# Designing a minibinder against a mycothiol-dependent maleylpyruvate isomerase domain protein

The target is a mycothiol-dependent maleylpyruvate isomerase metal-binding domain-containing protein from Mycobacteriaceae.

Target sequence: MHLAVCRRFGEAVQSADGKWDRPTPCDAWDARGVLEHVIGFHDVLLLRPLGLKPERPRDDPQQRWELTHDALKGALDRERVLDVPLPHLTRDVLVHTWDLARAVGADDRLDPGWCAMFLDGLPDDPDALTASGMFAAPVDSDDDADIQSRLLARLGRDPSWQPPNSHL

Starting minibinder: MTIPDLVELFFELEDSDPPAAIEELEEIKRATERRLETIKRATGGSSSSYTFAAEMKLAVLDAAIRYLERRKANQ

Predicted complex (target, then binder):
């Protein structure tokens, strides 16, 4: 499952050409910042504990992700020997896929089965979510909202967020 | 200290002297374990809603310490 979500993230990365400086739904990060957070989280939780430090170009975001994704394929064959919280990492990659895709105007639809599974697994207490420092406070959503919008709202995203004008 | 702050701290410590880096992370880990124990005692032993942040912080800290222990063994 994790590699499938990473492949979906890679689709958003492929669509981000020329758009790496765009703002995202995460106030802390532009599109490049979202990518680098995803890479760094995999480094600390998975690759470094397995003794892996991929060489990556400084100035090619797509290649930076492709090299990371290739390393993850090998690393996940060995993750059973580490206590890695893989479901939490997978959820973060899924939500950051939306952050990136929405920011760059790419296809921002997430698999509804994945959205339902992760929404069901989240704690109900908003203080538990925000205390990690990974999520803003939940945003109100309509009970009739689609499953993706409900997940995003629970994780502090405005599902209707739109990038500012991309003028210049 | 948030989880992104811990990730940044790990990258700052990644190439430093492993015993000193491990001790710094171990102090943070002990504080996090005390907080998790306090939450568990107050909630009757088990609640994913209240322990989520502490459990995620411990996962990042354990991963970082494991890496640095490997580096220490290879010195």
């Amino acid at each position: 499952m994790h590699l499938a979500v990473c492949r979906r993230f890679g689709e958003a990365v492929q669509s981000a050409d020329g758009k790496w400086d765009r703002p995202t739904p995460c106030d802390a990060w532009d599109a490049r910042g979202v990518l680098e957070h995803v890479i760094g989280f995999h480094d600390v939780l998975l690759l470094r504990p397995l003794g892996l430090k991929p060489e990556r170009p400084r100035d090619d975001p797509q290649q930076r992700w492709e090299l990371t994704h290739d390393a993850l394929k090998g690393a996940l064959d060995r993750e059973r020997v580490l206590d890695v919280p893989l479901p939490h990492l997978t959820r973060d990659v899924l939500v950051h896929t939306w952050d990136l895709a929405r920011a760059v105007g790419a296809d921002d639809r997430l698999d509804p089965g994945w959205c339902a599974m992760f929404l069901d697994g989240l704690p109900d207490d908003p203080d538990a979510l925000t205390a990690s420092g990974m999520f803003a406070a939940p945003v109100d959503s309509d009970d009739d909202a689609d499953i993706q919008s409900r997940l995003l709202a629970r994780l502090g995203r405005d599902p209707s967020w739109q990038p500012p004008n991309s003028h210049l | 200290m948030t989880i992104p702050d811990l990730v940044e701290l790990f990258f700052e410590l990644e190439d430093s002297d492993p015993p000193a880096a491990i001790e710094e992370l171990e102090e943070i880990k002990r504080a996090t374990e005390r907080r998790l124990e306090t939450i568990k005692r107050a909630t009757g032993g088990s609640s994913s809603s209240y322990t989520f942040a502490a459990e995620m912080k411990l996962a990042v800290l354990d991963a970082a310490i494991r890496y640095l222990e490997r580096r220490k063994a290879n010195q």

Every structure and binding outcome here is a computational prediction, and none comes from an experiment.

## Val60Ala

What is your verdict on Val60Ala: tighter, looser or unchanged predicted binding?

Result: Looser. Val60, in the binder's third helix, rests against target Leu45, and with alanine no reliable bound arrangement emerges. Removing two methyl groups probably leaves this hydrophobic contact underfilled.

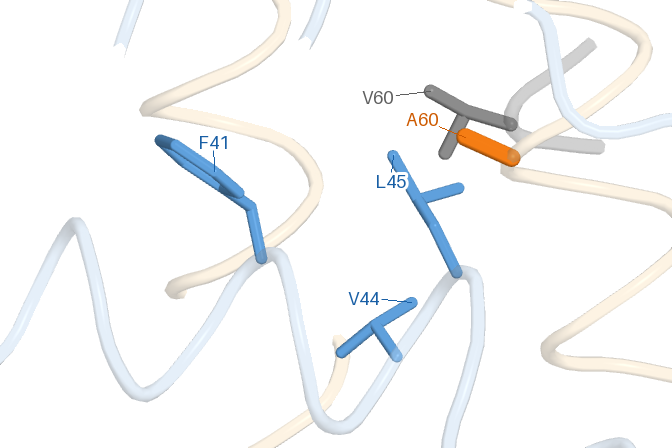
Val60Ala beside target Phe41, Val44 and Leu45, with the old side chain gray, the new one orange and target residues blue. These views use one predicted model apiece and draw its polar contacts as dashes; only those that persist from model to model count as bonds in the text.

## Ile3Met

Is the effect of Ile3Met on predicted affinity positive, negative or null?

Result: Negative. Ile3, in the binder's first helix, touches target Phe41, Ser132 and Met134 and shares a backbone hydrogen bond with Ser132. The variant cannot be placed confidently. Methionine is also hydrophobic, but its long, flexible chain may fit less well than a branched one.

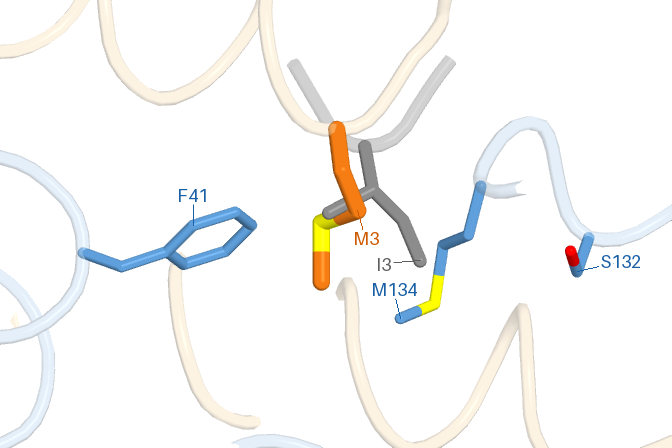
Ile3Met with target Phe41, Ser132 and Met134.

## Glu14Pro

Does Glu14Pro sacrifice predicted binding strength?

Result: Yes, it does. Glu14, in the binder's first helix, forms salt bridges with target Arg48 and Lys53. Proline removes the negative charge and may distort the helix, either of which could explain the variant's uncertain placement.

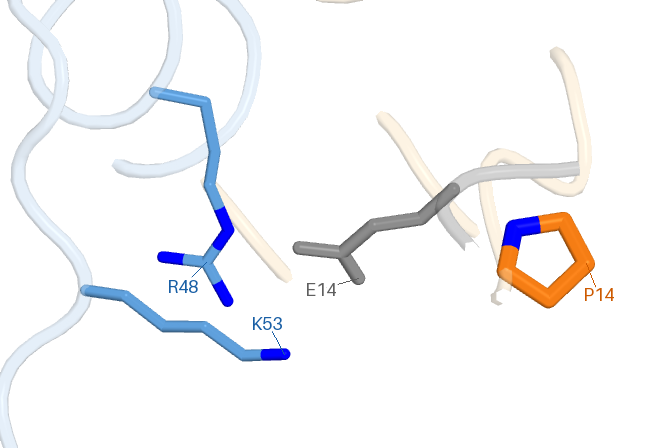
Glu14Pro laid onto the earlier pose, near target Arg48 and Lys53.

## Pro4Leu + Asp15Trp + Met56His

Is modelled binding tighter, looser or the same with Pro4Leu + Asp15Trp + Met56His?

Result: Looser, so the starting design stays. Binder Pro4 touches target Gly133, the binder's loop residue Asp15 pairs with target Lys53, and binder Met56 meets target His88. The variant has no dependable pose. Losing the salt bridge may contribute, but the three effects cannot be separated.

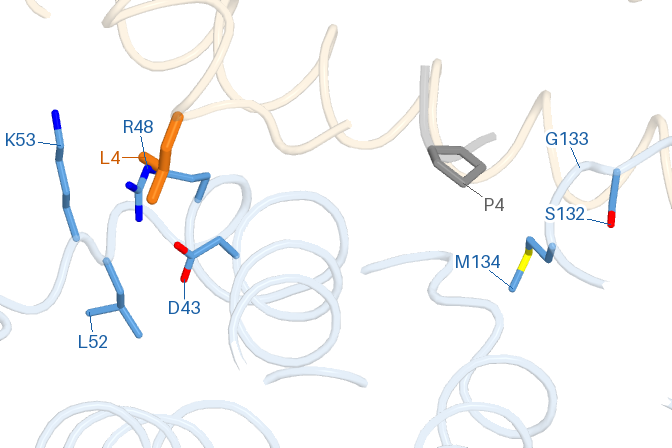
Pro4Leu overlaid on the earlier pose, with target residues including Ser132, Gly133 and Met134.

## Ile3Val + Ser47Gly + Phe52Val

Does Ile3Val + Ser47Gly + Phe52Val have a positive, negative or null effect on computed affinity?

Result: Positive, and all three replacements enter the best design so far. Binder Val3 keeps target Phe41 and Met134 but loses Ser132. The binder's loop position 47 makes no lasting contact before or after. Binder Val52 only grazes target His88, whereas phenylalanine lay against His88, Pro123 and Ala128.

Elsewhere, binder Tyr50 gains target Ala128, and binder Val7 loses target Val44. These contacts do not readily explain the gain.

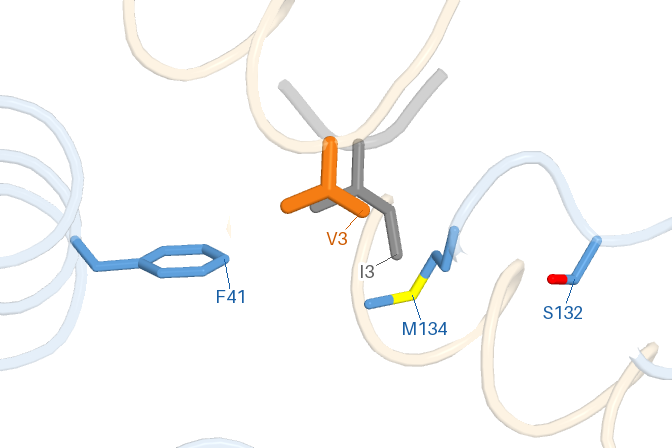
Ile3Val with target Phe41, Ser132 and Met134.

## Met56Asn

Is binding strength expected to suffer with Met56Asn?

Result: Yes, greatly. Met56, in the binder's third helix, now lies against target Phe41, His88 and Met134. With asparagine, no convincing complex appears. A short polar amide is probably a poor match for these largely nonpolar neighbours.

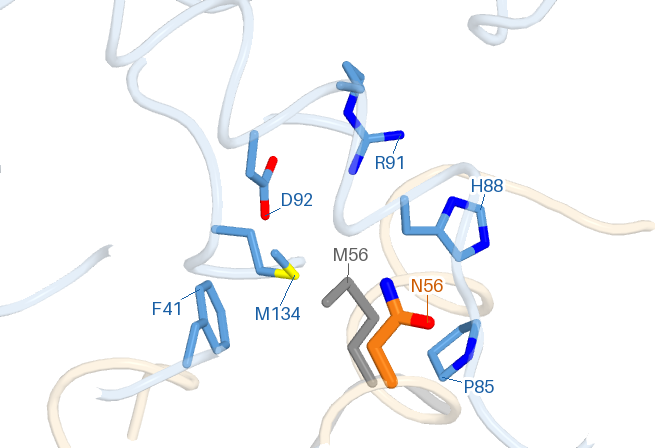
Met56Asn laid onto the earlier pose, near target Phe41, His88 and Met134.

## Glu14Ala + Arg66Lys + Arg70Glu

How would you call predicted binding for Glu14Ala + Arg66Lys + Arg70Glu: tighter, looser or the same?

Result: Much looser, with no trustworthy pose. Alanine cannot keep binder Glu14's salt bridges to target Arg48 and Lys53. Binder Arg66 has no stable contact to lose, while binder Arg70 donates a hydrogen bond to the backbone of target Pro49. Glutamate there might relieve repulsion from nearby target Arg80, but the lost polar contacts plausibly matter more.

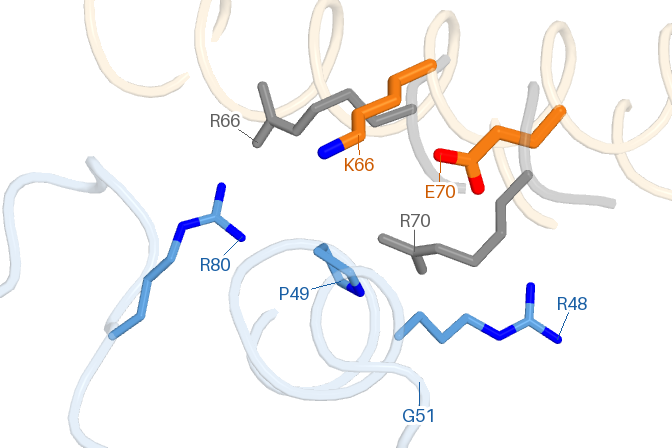
Arg70Glu and Arg66Lys with target Arg48, Pro49, Gly51 and Arg80.

## Phe11Met + Lys57Arg + Tyr67Phe

Is the modelled effect of Phe11Met + Lys57Arg + Tyr67Phe on affinity positive, negative or null?

Result: Strongly negative. Binder Phe11 covers target Gly40, Asp43 and Val44, binder Lys57 brushes target Ser132, and binder Tyr67 leans on target Arg48. The variant's placement is unresolved. Losing a flat ring against the target helix may hurt, though no replacement is tested alone.

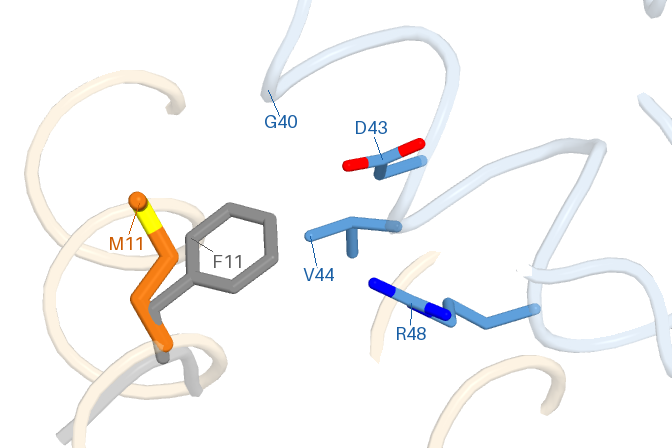
Phe11Met with target Gly40, Asp43, Val44 and Arg48.

## Met56Pro

Does Met56Pro give up computed binding strength?

Result: No, predicted strength improves, and proline is carried forward. Binder Pro56 retains target His88 and Met134 while letting go of Phe41. Proline often disrupts helices, but here its compact nonpolar ring may fit the surface or favorably adjust the third helix. The contacts alone do not settle why.

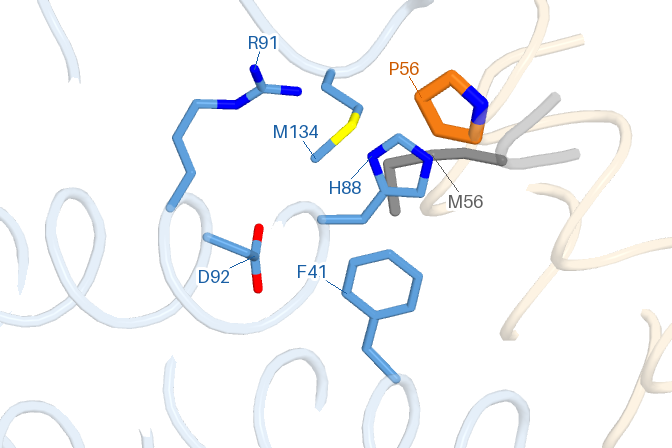
Met56Pro near target Phe41, His88 and Met134.

## Glu14Asn

Should we expect tighter, looser or unchanged binding from Glu14Asn?

Result: Much looser in the prediction, with no secure placement. Asparagine is shorter than binder Glu14 and neutral, so it cannot form the salt bridges to target Arg48 and Lys53. Since proline also loses here, the missing charge is a likely common cause.

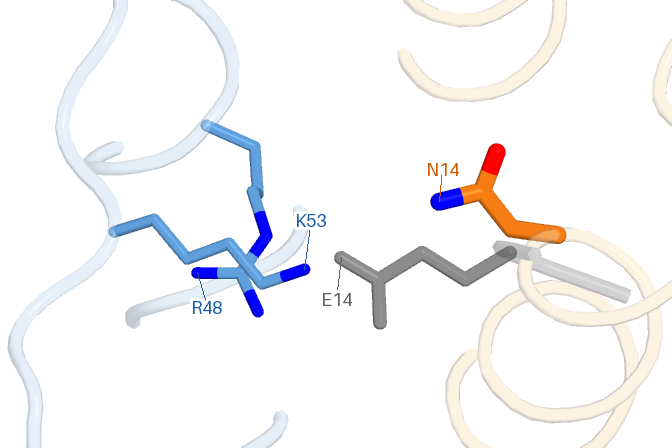
Glu14Asn overlaid on the earlier pose, beside target Arg48 and Lys53.

## Phe11Trp + Ser49Trp + Val60Trp

Positive, negative or null: what does Phe11Trp + Ser49Trp + Val60Trp do to predicted affinity?

Result: The effect is strongly negative, and the binder sits differently. Its position 11 leaves target Gly40, Asp43 and Val44 for Lys53 and Arg56, making a backbone hydrogen bond to Lys53. Its position 49 loses a faint touch on target Pro123, Asp125 and Ala128.

Binder Trp60 keeps target Phe41 and Val44 but trades Leu45 for Gly40, whose backbone it hydrogen bonds. The bulky rings may not fit the earlier arrangement, and new contacts need not mean a better design.

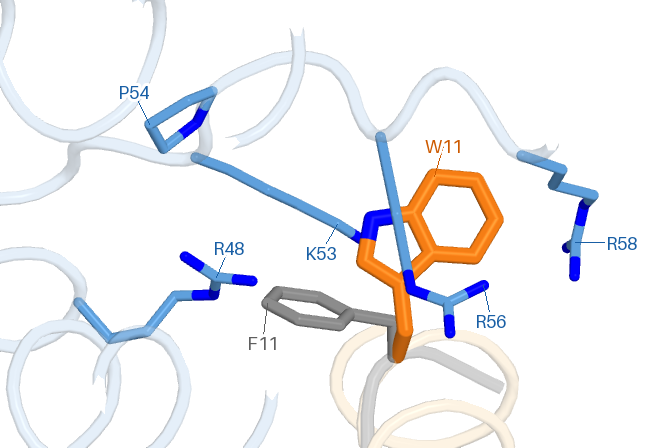
Phe11Trp with the old binder laid onto the new pose, near target Lys53 and Arg56.

## Phe11Thr + Asp15Pro + Arg70Asp

Does Phe11Thr + Asp15Pro + Arg70Asp cost modelled binding strength?

Result: Yes, a great deal, and no reliable pose remains. The binder gives up its aromatic cover over target Gly40, Asp43 and Val44, its loop salt bridge to target Lys53, and the long side chain resting on target Pro49. Any of these losses could contribute.

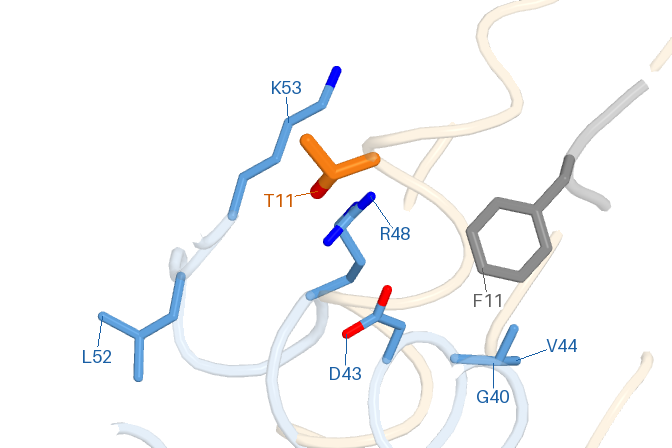
Phe11Thr laid onto the earlier pose, near target Gly40, Asp43 and Val44.

## Ser49Asn + Ala63Ile + Tyr67Phe

What is the verdict on Ser49Asn + Ala63Ile + Tyr67Phe: tighter, looser or equal computed binding?

Result: Much looser, with the placement in doubt. Binder Ser49 only skims target Pro123, Asp125 and Ala128, whereas binder Ala63 nestles against target Val44 and Leu45, where isoleucine may be too large. Binder Tyr67, beside target Arg48, again loses its hydroxyl, so crowding is only one possible cause.

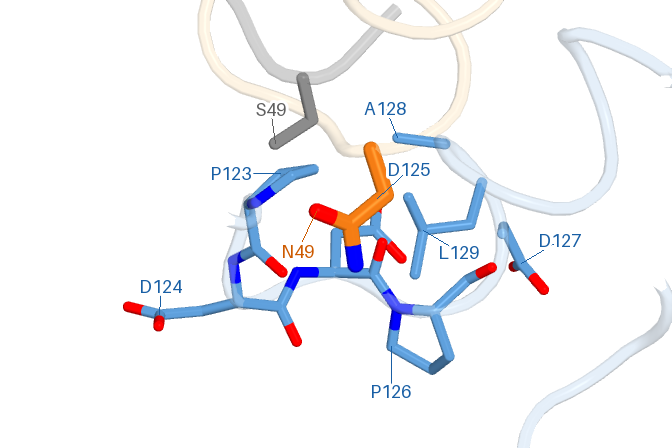
Ser49Asn overlaid on the earlier pose, beside the target stretch from Pro123 to Leu129.

## Val7Gln + Ala53Leu + Glu55Lys

Is Val7Gln + Ala53Leu + Glu55Lys positive, negative or neutral for expected affinity?

Result: Strongly negative. Binder Val7 sits on target Gly40 and Phe41, binder Ala53 meets target Ala131 and Ser132, and binder Glu55 just reaches target His88. The variant yields no convincing complex. Added polarity at binder position 7 and added bulk at 53 are both plausible reasons.

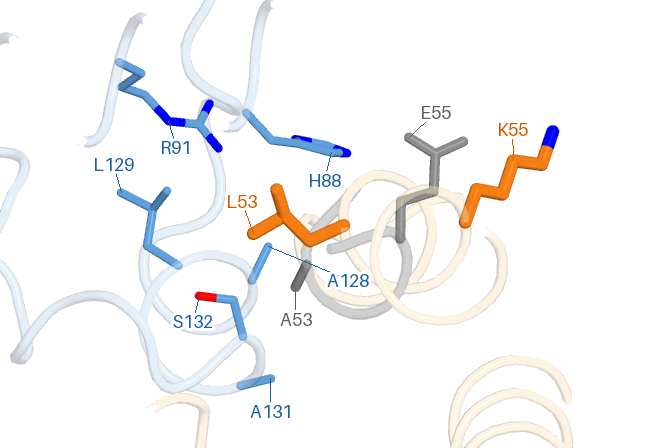
Ala53Leu and Glu55Lys laid onto the earlier pose, near target His88, Ala131 and Ser132.

## Pro56Ala

Is predicted binding strength sacrificed by Pro56Ala?

Result: Yes, severely. Binder Pro56 fits against target His88 and Met134, and the alanine variant cannot be positioned reliably. Alanine favors helices, so helix propensity seems not to decide the matter. Taken with the asparagine result, this suggests that the site needs enough nonpolar surface in a suitable shape.

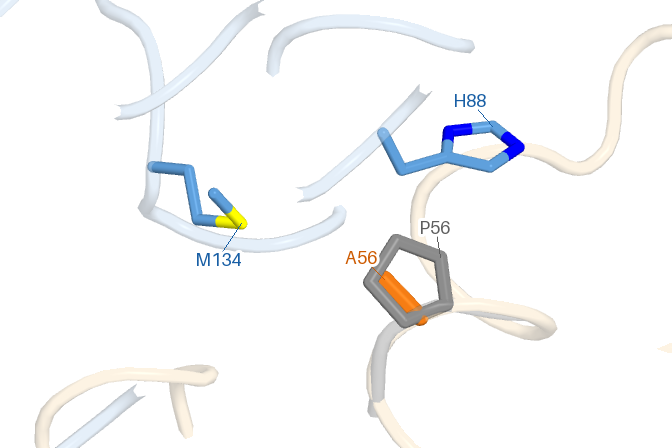
Pro56Ala with target His88 and Met134.

## Glu14Leu + Lys57Thr + Tyr67Ile

Does Glu14Leu + Lys57Thr + Tyr67Ile tighten, loosen or preserve modelled binding?

Result: It loosens it greatly, leaving no dependable pose. Binder Glu14 pairs with target Arg48 and Lys53, binder Lys57 lies along target Ser132, and binder Tyr67 flanks target Arg48. Removing both an acidic and an aromatic partner of that arginine may be especially costly.

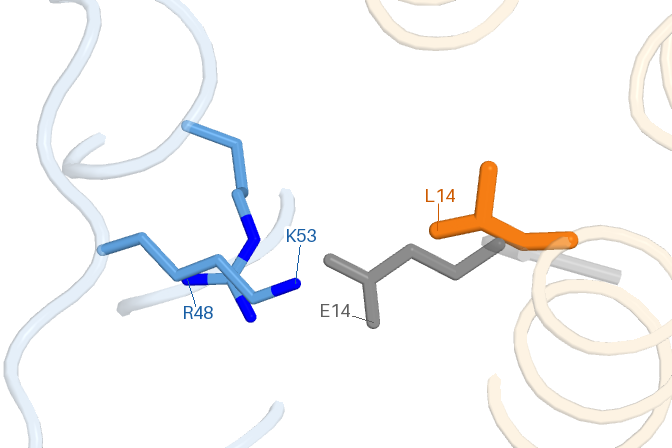
Glu14Leu overlaid on the earlier pose, with target Arg48 and Lys53.

## Val52Phe + Glu55Arg + Ala64Ser

Is the effect of Val52Phe + Glu55Arg + Ala64Ser on predicted affinity positive, negative or null?

Result: Positive, and all three are kept. Binder Val52 touches only target Pro123, while the restored phenylalanine also reaches His88, Arg91 and Leu122. Binder Arg55 lies against target Pro85 and His88, where glutamate merely brushed His88. Binder Ser64 adds a faint touch on target Val44. Broader packing around target His88 probably helps, although no single replacement can claim the gain.

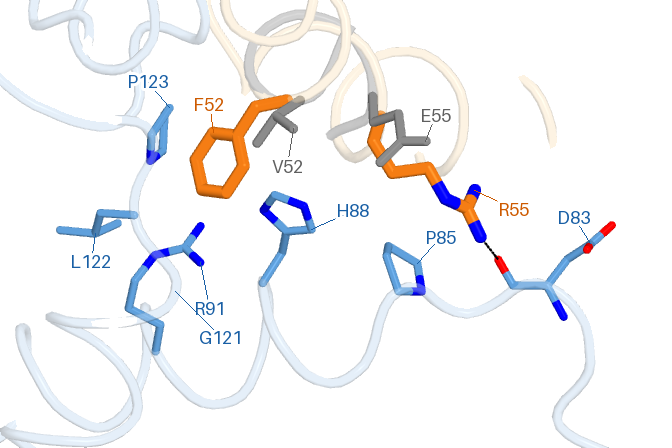
Val52Phe and Glu55Arg near target Pro85, His88, Arg91, Leu122 and Pro123.

## What this target wants from a binder

The best design overall carries Ile3Val + Ser47Gly + Glu55Arg + Met56Pro + Ala64Ser and is predicted to bind far better than the start.

Final sequence: MTVPDLVELFFELEDSDPPAAIEELEEIKRATERRLETIKRATGGSGSSYTFAARPKLAVLDASIRYLERRKANQ

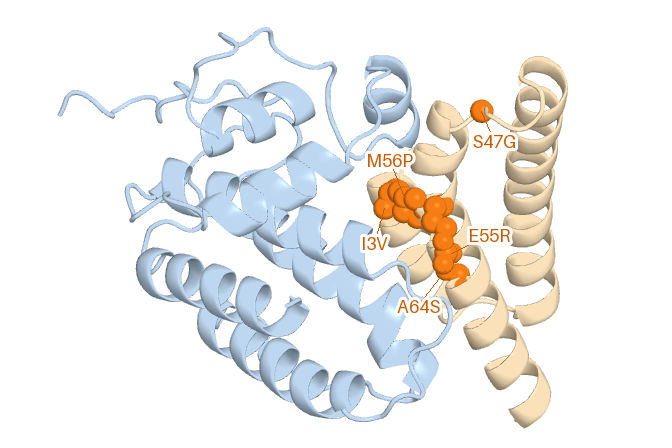
The final complex, with the target pale blue, the binder pale orange and side chains that differ from the start as orange spheres.

The predictions favor nonpolar cover for the target helix bearing Gly40, Phe41, Val44 and Leu45, supplied by binder Val3, Val7, Phe10, Phe11, Val60 and Ala63. Single replacements support a branched side chain at binder position 3 and more bulk than alanine at 60. Around target Arg48, they favor an acidic Glu14 on the binder. Binder Tyr67 and Arg70 add packing and backbone hydrogen bonds nearby, though they are only tested in combinations.

Around target His88, the favored binder offers a compact, nonpolar Pro56, with an aromatic Phe52 and a long Arg55. Binder position 52 appears more tolerant, since both valine and phenylalanine occur in improved variants.

On the binder, the predictions argue against removing the charge at 14, methionine at 3, alanine at 60, and asparagine or alanine at 56. More tentatively, because the evidence comes from combined replacements, they disfavor replacing Phe11, making position 7 polar, or adding bulk at 53, 60 or 63.